Client: The target is a phage tail assembly protein: MTQTIILNVGEDELEFKPTPAEYDEAQNTTMQGDISSAAHNFLMSCVSEGSKEALRKITKQNAGAATQIYGALLKEYTPKLSISVKK

The starting antibody Fv is: VH: EVQLVQSGAEVKKPGSSVKVSCKASGGSVSDYYYSWVRQAPGQGLEWMGGINKFFVVLNYAQKFQGRVTITADESTSTAYMELSSLRSEDTAVYYCARIGDSDNIFSGSWGQGTLVTVSS VL: NFMLTQPHSVSESPGKTVTISCTRSSGSIGSSYVYWYQQRPGSAPTTVIYRNSNRMSGVPDRFSGSIDSSSNSASLTISGLKTEDEADYYCQSVDKSTKTKVFGGGTKLTVL

The predicted pose of the binder on its target:
Amino acid sequence: MTQTIILNVGEDELEFKPTPAEYDEAQNTTMQGDISSAAHNFLMSCVSEGSKEALRKITKQNAGAATQIYGALLKEYTPKLSISVKK
Amino acid sequence: EVQLVQSGAEVKKPGSSVKVSCKASGGSVSDYYYSWVRQAPGQGLEWMGGINKFFVVLNYAQKFQGRVTITADESTSTAYMELSSLRSEDTAVYYCARIGDSDNIFSGSWGQGTLVTVSS
Amino acid sequence: NFMLTQPHSVSESPGKTVTISCTRSSGSIGSSYVYWYQQRPGSAPTTVIYRNSNRMSGVPDRFSGSIDSSSNSASLTISGLKTEDEADYYCQSVDKSTKTKVFGGGTKLTVL
């Protein structure tokens, strides 16, 4: 089931539809230390077409924006998943 | 260069647990993947697991699944590794290491290591 | 998990060139980044090569890393060998299918 998440970033309203496969790839990229690439690639892959150009502009003009947007997105995405780790 | 400072050496009895800390002197915890790697005397490096709490990534090596717990505290920039049901084979130096980028600069640092000795 | 196989030891004279191999047993070496670590006796490891071929800050340009898809291996090459290069060297990569890190067995470099 695809979850739609809408974020306000400054004056822009950005829509995202993340999938488990996209999240899995972000995890692999994170393990390899490509933290900014993990965020950017995840956002670009799951952003809705109507928000894509706005996202591209924001991330090109604002260093660190992809990571910040990813963090906000993950907070909304994560509460709808039953994620547990064996401790 | 960023320093990873680990907690001090420990002597433990079989069956007990140990928790090792790894505090970073700088950089956001969210910008890094922290690994725990151990080295038994005269042996090579063995990966135990790792975490990036911000990206909700937590991984364990199969060998340690069920005995190892890895956590991080963003407010103190500290990662933790707890190993339970200790045996003599767990005698090793335990390292934390982190990799990632901060302000578009890649970094890969290792802690000084923590000797854990398990003996009866 | 796949294995990363390194020679147990290599040796070479000062001023010469040595290559340390790191062969992946299954799946493509190119599917994940390879890292190289140096560990001098009694010391913690340090990162020397990241993302296949990039040198960490402060690492001399005589250290280089490369990937060879035909042999399914990575290599660490050290030219102009110096006695301070004497150390253990480890390669490491990620197994994306199990989400684990895999270290090679390590190579003891002796500079004679």
């Amino acid at each position: 089931m695809t979850q739609t998440i809408i974020l306000n970033v400054g004056e822009d309203e950005l829509e995202f539809k993340p999938t488990p496969a996209e999240y899995d790839e972000a995890q692999n990229t994170t393990m390899q230390g490509d933290i900014s690439s993990a965020a950017h690639n995840f956002l670009m892959s799951c952003v809705s077409e109507g928000s894509k150009e706005a996202l591209r502009k924001i991330t090109k003009q604002n260093a660190g924006a992809a990571t910040q947007i990813y963090g906000a997105l993950l907070k909304e995405y994560t509460p709808k998943l039953s994620i547990s780790v064996k401790k | 260069e960023v320093q990873l400072v680990q907690s001090g050496a420990e002597v433990k009895k079989p069956g007990s647990s140990v928790k090792v800390s790894c505090k970073a002197s700088g950089g956001s915890v969210s910008d890094y993947y922290y690994s725990w790697v151990r080295q038994a005397p005269g042996q090579g490096l063995e990966w135990m697991g790792g975490i990036n709490k911000f990206f909700v990534v937590l991984n364990y090596a199969q060998k340690f699944q069920g005995r190892v717990t890895i956590t991080a505290d963003e407010s103190t920039s500290t990662a933790y590794m707890e190993l339970s049901s200790l045996r003599s084979e767990d005698t090793a130096v335990y390292y934390c290491a982190r990799i990632g980028d901060s302000d578009n600069i890649f970094s890969g640092s290792w802690g000084q290591g923590t000797l854990v000795t398990v003996s009866s | 998990n796949f294995m990363l196989t390194q020679p147990h030891s290599v040796s070479e004279s000062p001023g010469k060139t040595v290559t340390i191999s790191c062969t992946r047993s299954s799946g493509s070496i190119g599917s994940s980044y390879v890292y190289w670590y140096q560990q001098r006796p009694g010391s913690a490891p340090t990162t020397v090569i990241y993302r296949n071929s990039n040198r960490m800050s402060g690492v001399p340009d005589r250290f280089s890393g490369s990937i060879d898809s035909s042999s399914n291996s990575a290599s660490l090459t050290i030219s102009g060998l110096k006695t301070e290069d004497e150390a253990d060297y480890y390669c490491q990569s990620v197994d994306k299918s199990t989400k684990t890190k895999v270290f090679g067995g390590g190579t003891k470099l002796t500079v004679l």

How does it sit on the target?

Consultant: Every structure and outcome here is a computational prediction, and none comes from an assay. Numbering is sequential along each chain. Binder residues carry VH or VL, and unlabelled residues are the target's.

The Fv surrounds a helix bearing Asp24 to Gln32 and the short Gly33–Asp34 loop after it. Both chains enclose Met31. VH Phe55 lies against Thr30, Ile35, Ala38 and Tyr70, while VH Asp101 hydrogen-bonds to the backbone of Ile35 and Ser36. Salt bridges join VL Lys99 to Asp24 and VL Arg51 to Asp34.

Client: Should VH p.Asn52Gly with VL p.Tyr35Ile be considered a gain-of-binding variant?

Consultant: No, it is predicted to lose binding heavily. In the starting design, which remains the incumbent, VH Asn52 rests against Thr30 and VL Tyr35 hydrogen-bonds to the Gln32 backbone. Glycine has no side chain and isoleucine no hydroxyl, so both contacts may vanish, but the variant cannot be placed reliably.

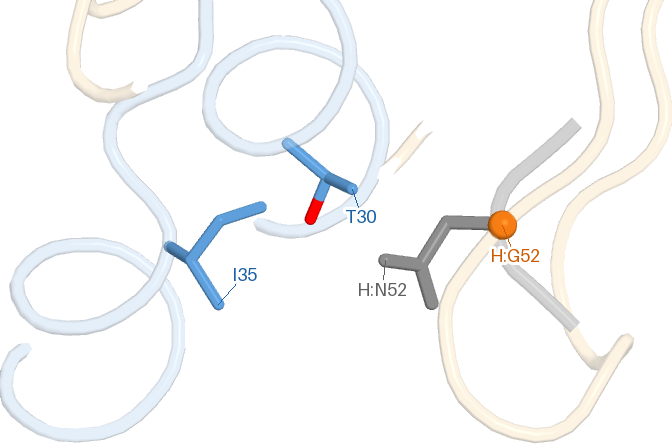
VH p.Asn52Gly near Thr30 and Ile35, with the variant overlaid on the earlier pose, the old side chain gray, the new residue orange and target residues blue. Throughout, dashed lines are the polar contacts of just the one model drawn; the description keeps to bonds found in a majority of the models.

Client: Explain what VH p.Asn52Phe, p.Phe55Tyr, p.Ile99Met and p.Gly100Asp do together.

Consultant: They impair predicted binding. VH Phe52 adds contact with Ile35, and VH Tyr55 trades Ala38 for Gly71 and Leu74. However, VH Met99 loses Gln32, VH Asp100 finds no steady partner, and other VH contacts with Thr30 and Met31 disappear. An unpaired charge or crowding could be responsible.

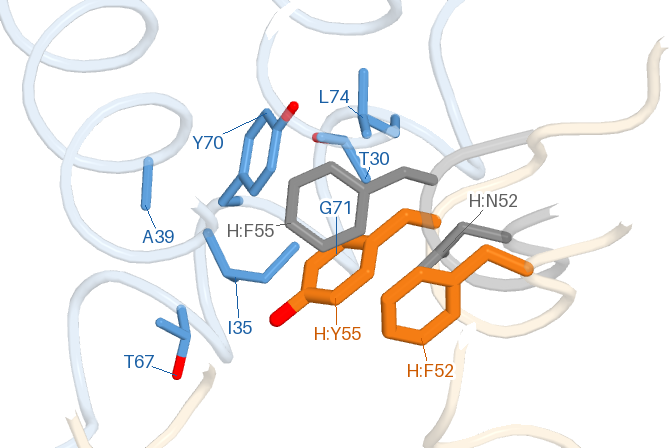
VH p.Phe55Tyr and p.Asn52Phe among Thr30, Ile35, Tyr70, Gly71 and Leu74.

Client: In what direction, if any, would VL p.Ser32His and p.Lys96Thr move binding?

Consultant: Predicted binding stays about level, so the incumbent stands. VL His32 settles against Gln32, which serine only grazes, and VL Thr96 keeps the contact with Asn28. Meanwhile VL Tyr33 shifts its packing from Gln32 to Asp34 and VL Lys99 leaves Met31, so gains and losses may cancel.

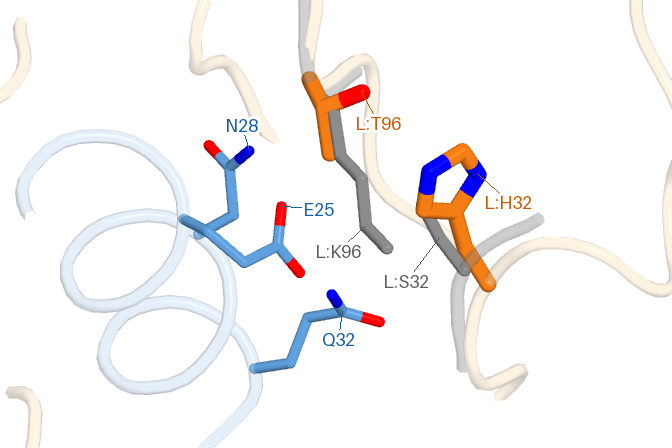
VL p.Lys96Thr and p.Ser32His beside Glu25, Asn28 and Gln32.

Client: Imagine the incumbent with VH p.Ser30Tyr, p.Val57Asn and p.Asp101Val, plus VL p.Ser32Tyr. How would its affinity compare?

Consultant: Predicted affinity is far lower. VH Val101 cannot make aspartate's hydrogen bonds to Ile35 and Ser36, a plausible cause. VH Asn57 gains hydrogen bonds to Gln27 and Thr30, and VL Lys96 pairs with Glu25, apparently without compensating. Both new tyrosines only skim the target.

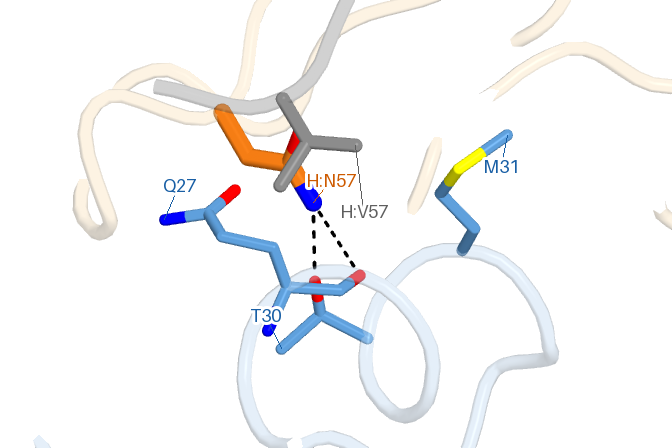
VH p.Val57Asn beside Gln27, Thr30 and Met31.

Client: Does VH p.Asp31Glu with VL p.Val94Leu count as a gain-of-binding variant?

Consultant: Yes, it gains predicted binding and becomes the incumbent. VL Leu94, in CDR-L3, keeps valine's contacts with Met31 and Gln32 and also reaches Asn28. VH Asp101 gains a backbone hydrogen bond with Gly33, though VL Tyr33 loses its bond to Asp34. VH Glu31 stays marginal, so leucine's longer reach is the likelier explanation.

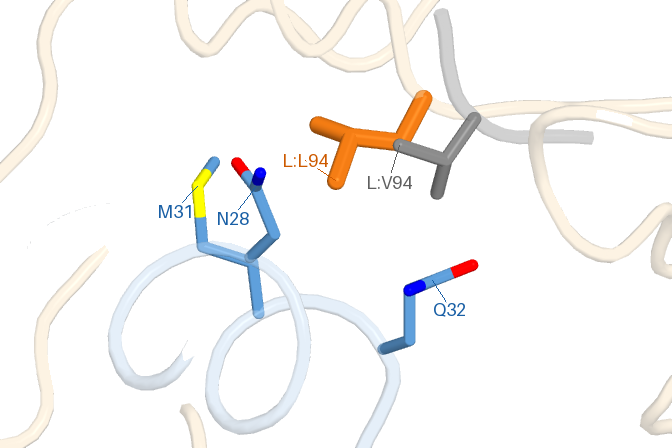
VL p.Val94Leu against Asn28, Met31 and Gln32.

Client: What do VH p.Phe55Ile and p.Val57Tyr do to binding?

Consultant: They sharply impair modelled binding. In CDR-H2, VH Phe55 now lies against Ile35, Thr67 and Tyr70, whereas isoleucine moves to Gln27, Thr30 and Leu74. VH Tyr57 leaves valine's place at Gln27 and Thr30 for Met31. Removing one ring and adding another nearby seems to seat this loop less well.

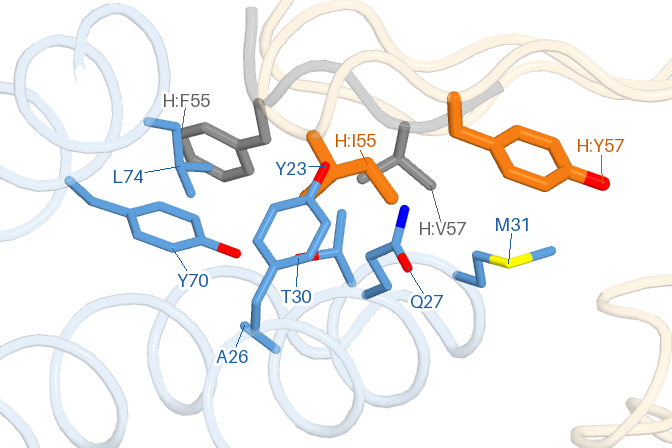
VH p.Phe55Ile and p.Val57Tyr with Tyr23, Gln27, Thr30, Met31, Tyr70 and Leu74.

Client: Which way, if any, would binding move with VH p.Tyr32Phe and p.Gly100Asn, plus VL p.Arg51Asn and p.Leu94Thr?

Consultant: Steeply downward, by prediction. No dependable binding arrangement emerges, so only the old contacts offer clues. VL Asn51 lacks the charge that pairs with Asp34, and VL Thr94 is shorter and more polar than the leucine spanning Asn28, Met31 and Gln32. Both VH positions have little target contact beforehand.

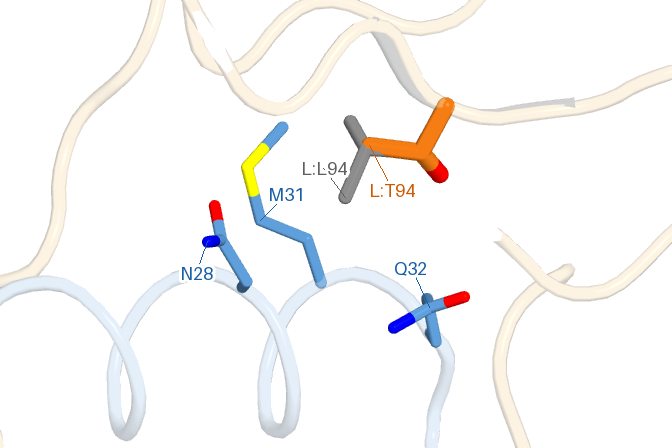
VL p.Leu94Thr near Asn28, Met31 and Gln32, with the variant overlaid on the earlier pose.

Client: Suppose only VH p.Asp101Asn and VL p.Tyr33Arg and p.Lys99Leu distinguish a variant from the incumbent. How does affinity compare?

Consultant: Expected affinity is lower. VH Asn101 loses the hydrogen bonds to Gly33, Ile35 and Ser36 despite its similar size, suggesting that the carboxylate matters. VL Arg33 gives up tyrosine's hold on Gln32. VL Leu99 still lies along the helix, but without the Asp24 salt bridge or Asn28 hydrogen bond. Any of these losses could contribute.

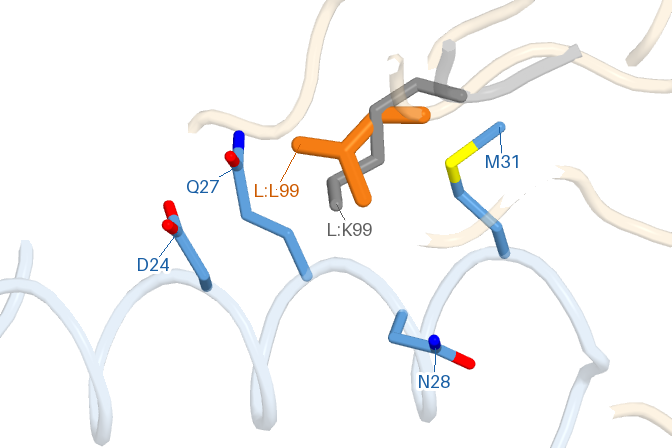
VL p.Lys99Leu beside Asp24, Gln27, Asn28 and Met31.

Client: Is there a gain of binding from VH p.Asn52Thr and p.Val57Gln with VL p.Lys101Phe?

Consultant: No, the predicted effect is about neutral, and the incumbent stays. VH Gln57 keeps valine's contacts and adds a hydrogen bond to the Gln27 backbone. Perhaps offsetting that, VH Thr52 only brushes Thr30, and VL Phe101 touches Met31 without lysine's bond to its backbone.

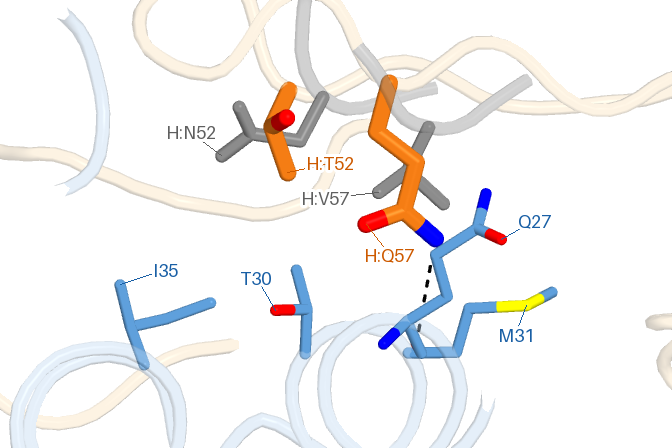
VH p.Val57Gln and p.Asn52Thr near Gln27, Thr30, Met31 and Ile35.

Client: Explain how VL p.Leu94Ile and p.Lys99Asn affect binding.

Consultant: They greatly impair computed binding. VL Ile94 keeps Met31 and Gln32 but misses Asn28, perhaps because it branches near the backbone, as valine does. VL Asn99 still hydrogen-bonds to Asn28, but loses the Asp24 salt bridge and the packing that lysine's long chain supplies along the helix.

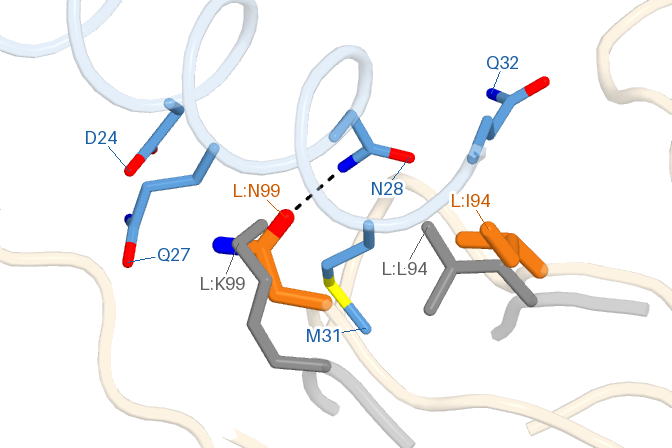
VL p.Lys99Asn and p.Leu94Ile along Asp24, Gln27, Asn28, Met31 and Gln32.

Client: In what direction, if any, do VH p.Asn52Leu, p.Val57Leu and p.Ile99Val take binding?

Consultant: Upward in the predictions, making this the incumbent. VH Leu52 meets Ile35, where asparagine meets Thr30, and VH Leu57 keeps Gln27 and Thr30. VH Val99 retains Gly33 but drops Gln32. Elsewhere, VH Phe55 regains Thr30 and VL Tyr33 its hydrogen bond to Asp34. A better hydrophobic match around Ile35 may help, though no change is isolated.

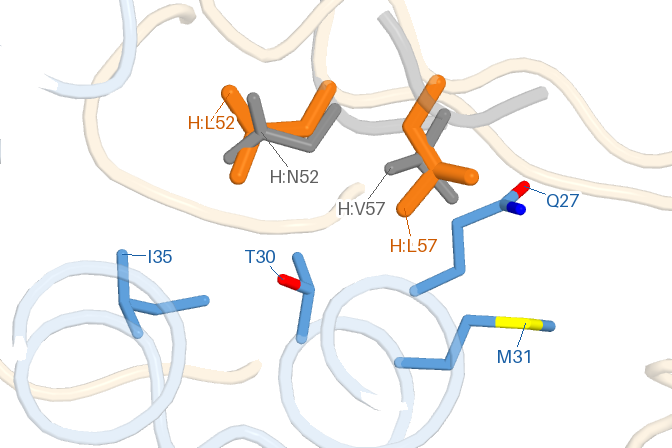
VH p.Val57Leu and p.Asn52Leu near Gln27, Thr30, Met31 and Ile35.

Client: Picture this incumbent with just VH p.Asn104Gly and VL p.Leu94Val. How would affinity compare?

Consultant: It is predicted to be far lower. Restoring VL Val94 removes its contact with Asn28, again suggesting that leucine's reach matters. VH Val99 also leaves Gly33, and VL Tyr33 stops resting on Gln32. VH position 104 has little target contact either way, although glycine could loosen CDR-H3.

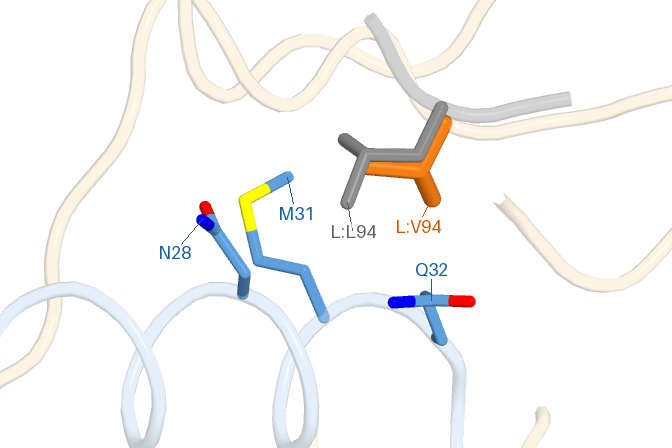
VL p.Leu94Val beside Asn28, Met31 and Gln32.

Client: Should VH p.Phe54Leu, p.Phe55Tyr, p.Ser102Lys and p.Asp103Gly together be considered a gain-of-binding variant?

Consultant: Yes, it gains modelled binding, and all four carry forward. VH Tyr55 keeps the ring's contacts with Thr30, Ile35, Thr67 and Tyr70 and adds a hydrogen bond to the Ile35 backbone. VH Leu52 also gains Thr30. VH Leu54 largely surrenders phenylalanine's contacts, while VH Lys102 and VH Gly103 have no steady target partner. The hydroxyl bond is a plausible contributor. The earlier variant with VH Tyr55 lacks it, so the neighbours probably matter.

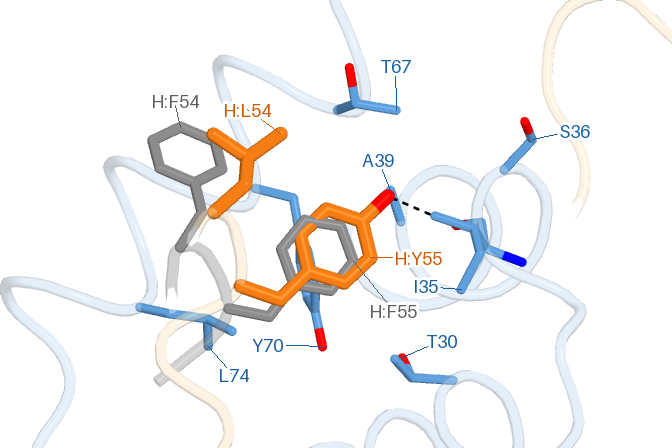
VH p.Phe55Tyr and p.Phe54Leu among Thr30, Ile35, Thr67 and Tyr70.

Client: What do VH p.Tyr55Ile, p.Asp101Tyr and p.Phe106Leu do to binding?

Consultant: They severely impair predicted binding. VH Ile55 keeps Thr30 and Tyr70 and reaches Leu74, but loses Ile35 and Thr67. VH Tyr101 leans on Gly33 and Asp34 without aspartate's hydrogen bonds, and VH Leu106 loses an already faint contact. The Ile35 backbone is thus deprived of bonding partners, which may explain the drop.

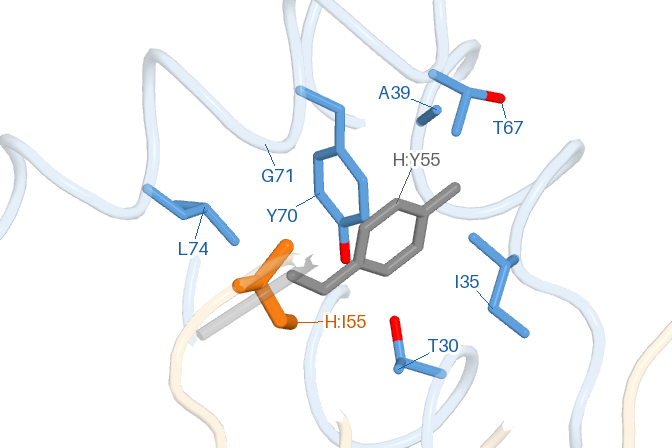
VH p.Tyr55Ile among Thr30, Ile35, Thr67, Tyr70 and Leu74.

Client: Where, if anywhere, would VH p.Tyr55Gln and p.Val56Ile, with VL p.Lys99Tyr and p.Lys101Ile, move binding?

Consultant: Far downward, as computed. VH Gln55 holds none of the ring's contacts, and VH Ile56 keeps Leu74 but loses Lys75. VL Tyr99 replaces the Asp24 salt bridge with a hydrogen bond, while VL Ile101 touches Met31 without bonding to its backbone. Both chains appear to lose anchorage.

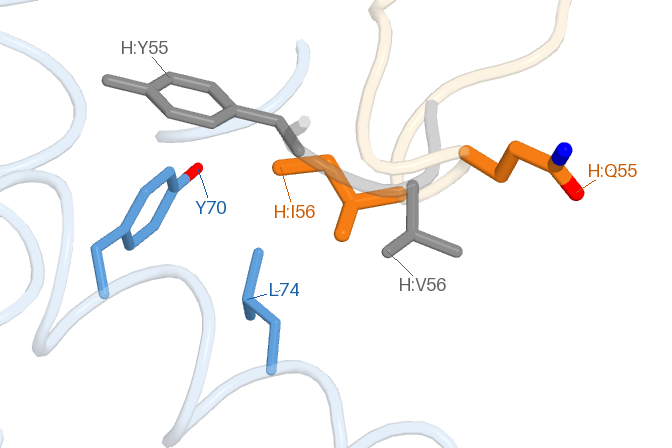
VH p.Tyr55Gln and p.Val56Ile near Tyr70 and Leu74, with the old binder overlaid on the new pose.

Client: Imagine a version differing only by VH p.Glu31Ile, p.Tyr55Asn and p.Val99Leu. How would its affinity compare?

Consultant: Its expected affinity is far below the incumbent's. VH Ile31 gains Ile35 and Thr67, but VH Asn55 makes no lasting contact, probably being too short and polar to replace the ring. VH Leu99 only grazes Gly33, and the hydrogen bonds from VH Asp101 to Gly33 and VL Tyr33 to Asp34 disappear.

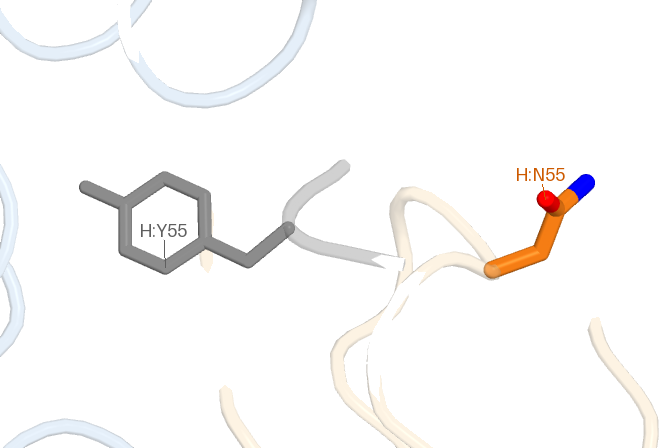
VH p.Tyr55Asn, with the old binder overlaid on the new pose and no target residue near enough to draw.

Client: Which design is best overall?

Consultant: This one: VH: EVQLVQSGAEVKKPGSSVKVSCKASGGSVSEYYYSWVRQAPGQGLEWMGGILKLYVLLNYAQKFQGRVTITADESTSTAYMELSSLRSEDTAVYYCARVGDKGNIFSGSWGQGTLVTVSS VL: NFMLTQPHSVSESPGKTVTISCTRSSGSIGSSYVYWYQQRPGSAPTTVIYRNSNRMSGVPDRFSGSIDSSSNSASLTISGLKTEDEADYYCQSLDKSTKTKVFGGGTKLTVL

It carries VH p.Asp31Glu, p.Asn52Leu, p.Phe54Leu, p.Phe55Tyr, p.Val57Leu, p.Ile99Val, p.Ser102Lys and p.Asp103Gly, plus VL p.Val94Leu. Its predicted binding is far better than the starting design's, and its interface is modelled with confidence.

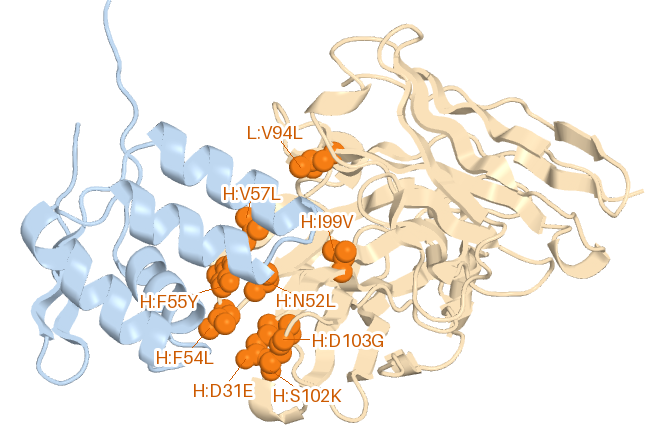
The whole final complex, with the target pale blue, the binder pale orange and side chains that differ from the start as orange spheres.

Client: What does this target want from a binder?

Consultant: Because the changes come in groups, each preference is an inference. The predictions favor an aromatic ring at VH 55 between Ile35 and Tyr70, especially tyrosine when it can bond to the Ile35 backbone, flanked by leucines at VH 52 and 57. They favor VH Asp101, whose carboxylate suits the backbone amides where the Ile35–Ser36 helix begins. Along the preceding helix, they favor VL Leu94 for its reach to Asn28 and VL Lys99 for its length and its charge opposite Asp24. Every improved design also keeps VL Tyr35 at Gln32 and VL Arg51 at Asp34.

The predictions argue against nonaromatic residues at VH 55, beta-branched residues at VL 94, and removing the charge at VH 101 or VL 99. Extra contacts elsewhere do not appear to repay those losses.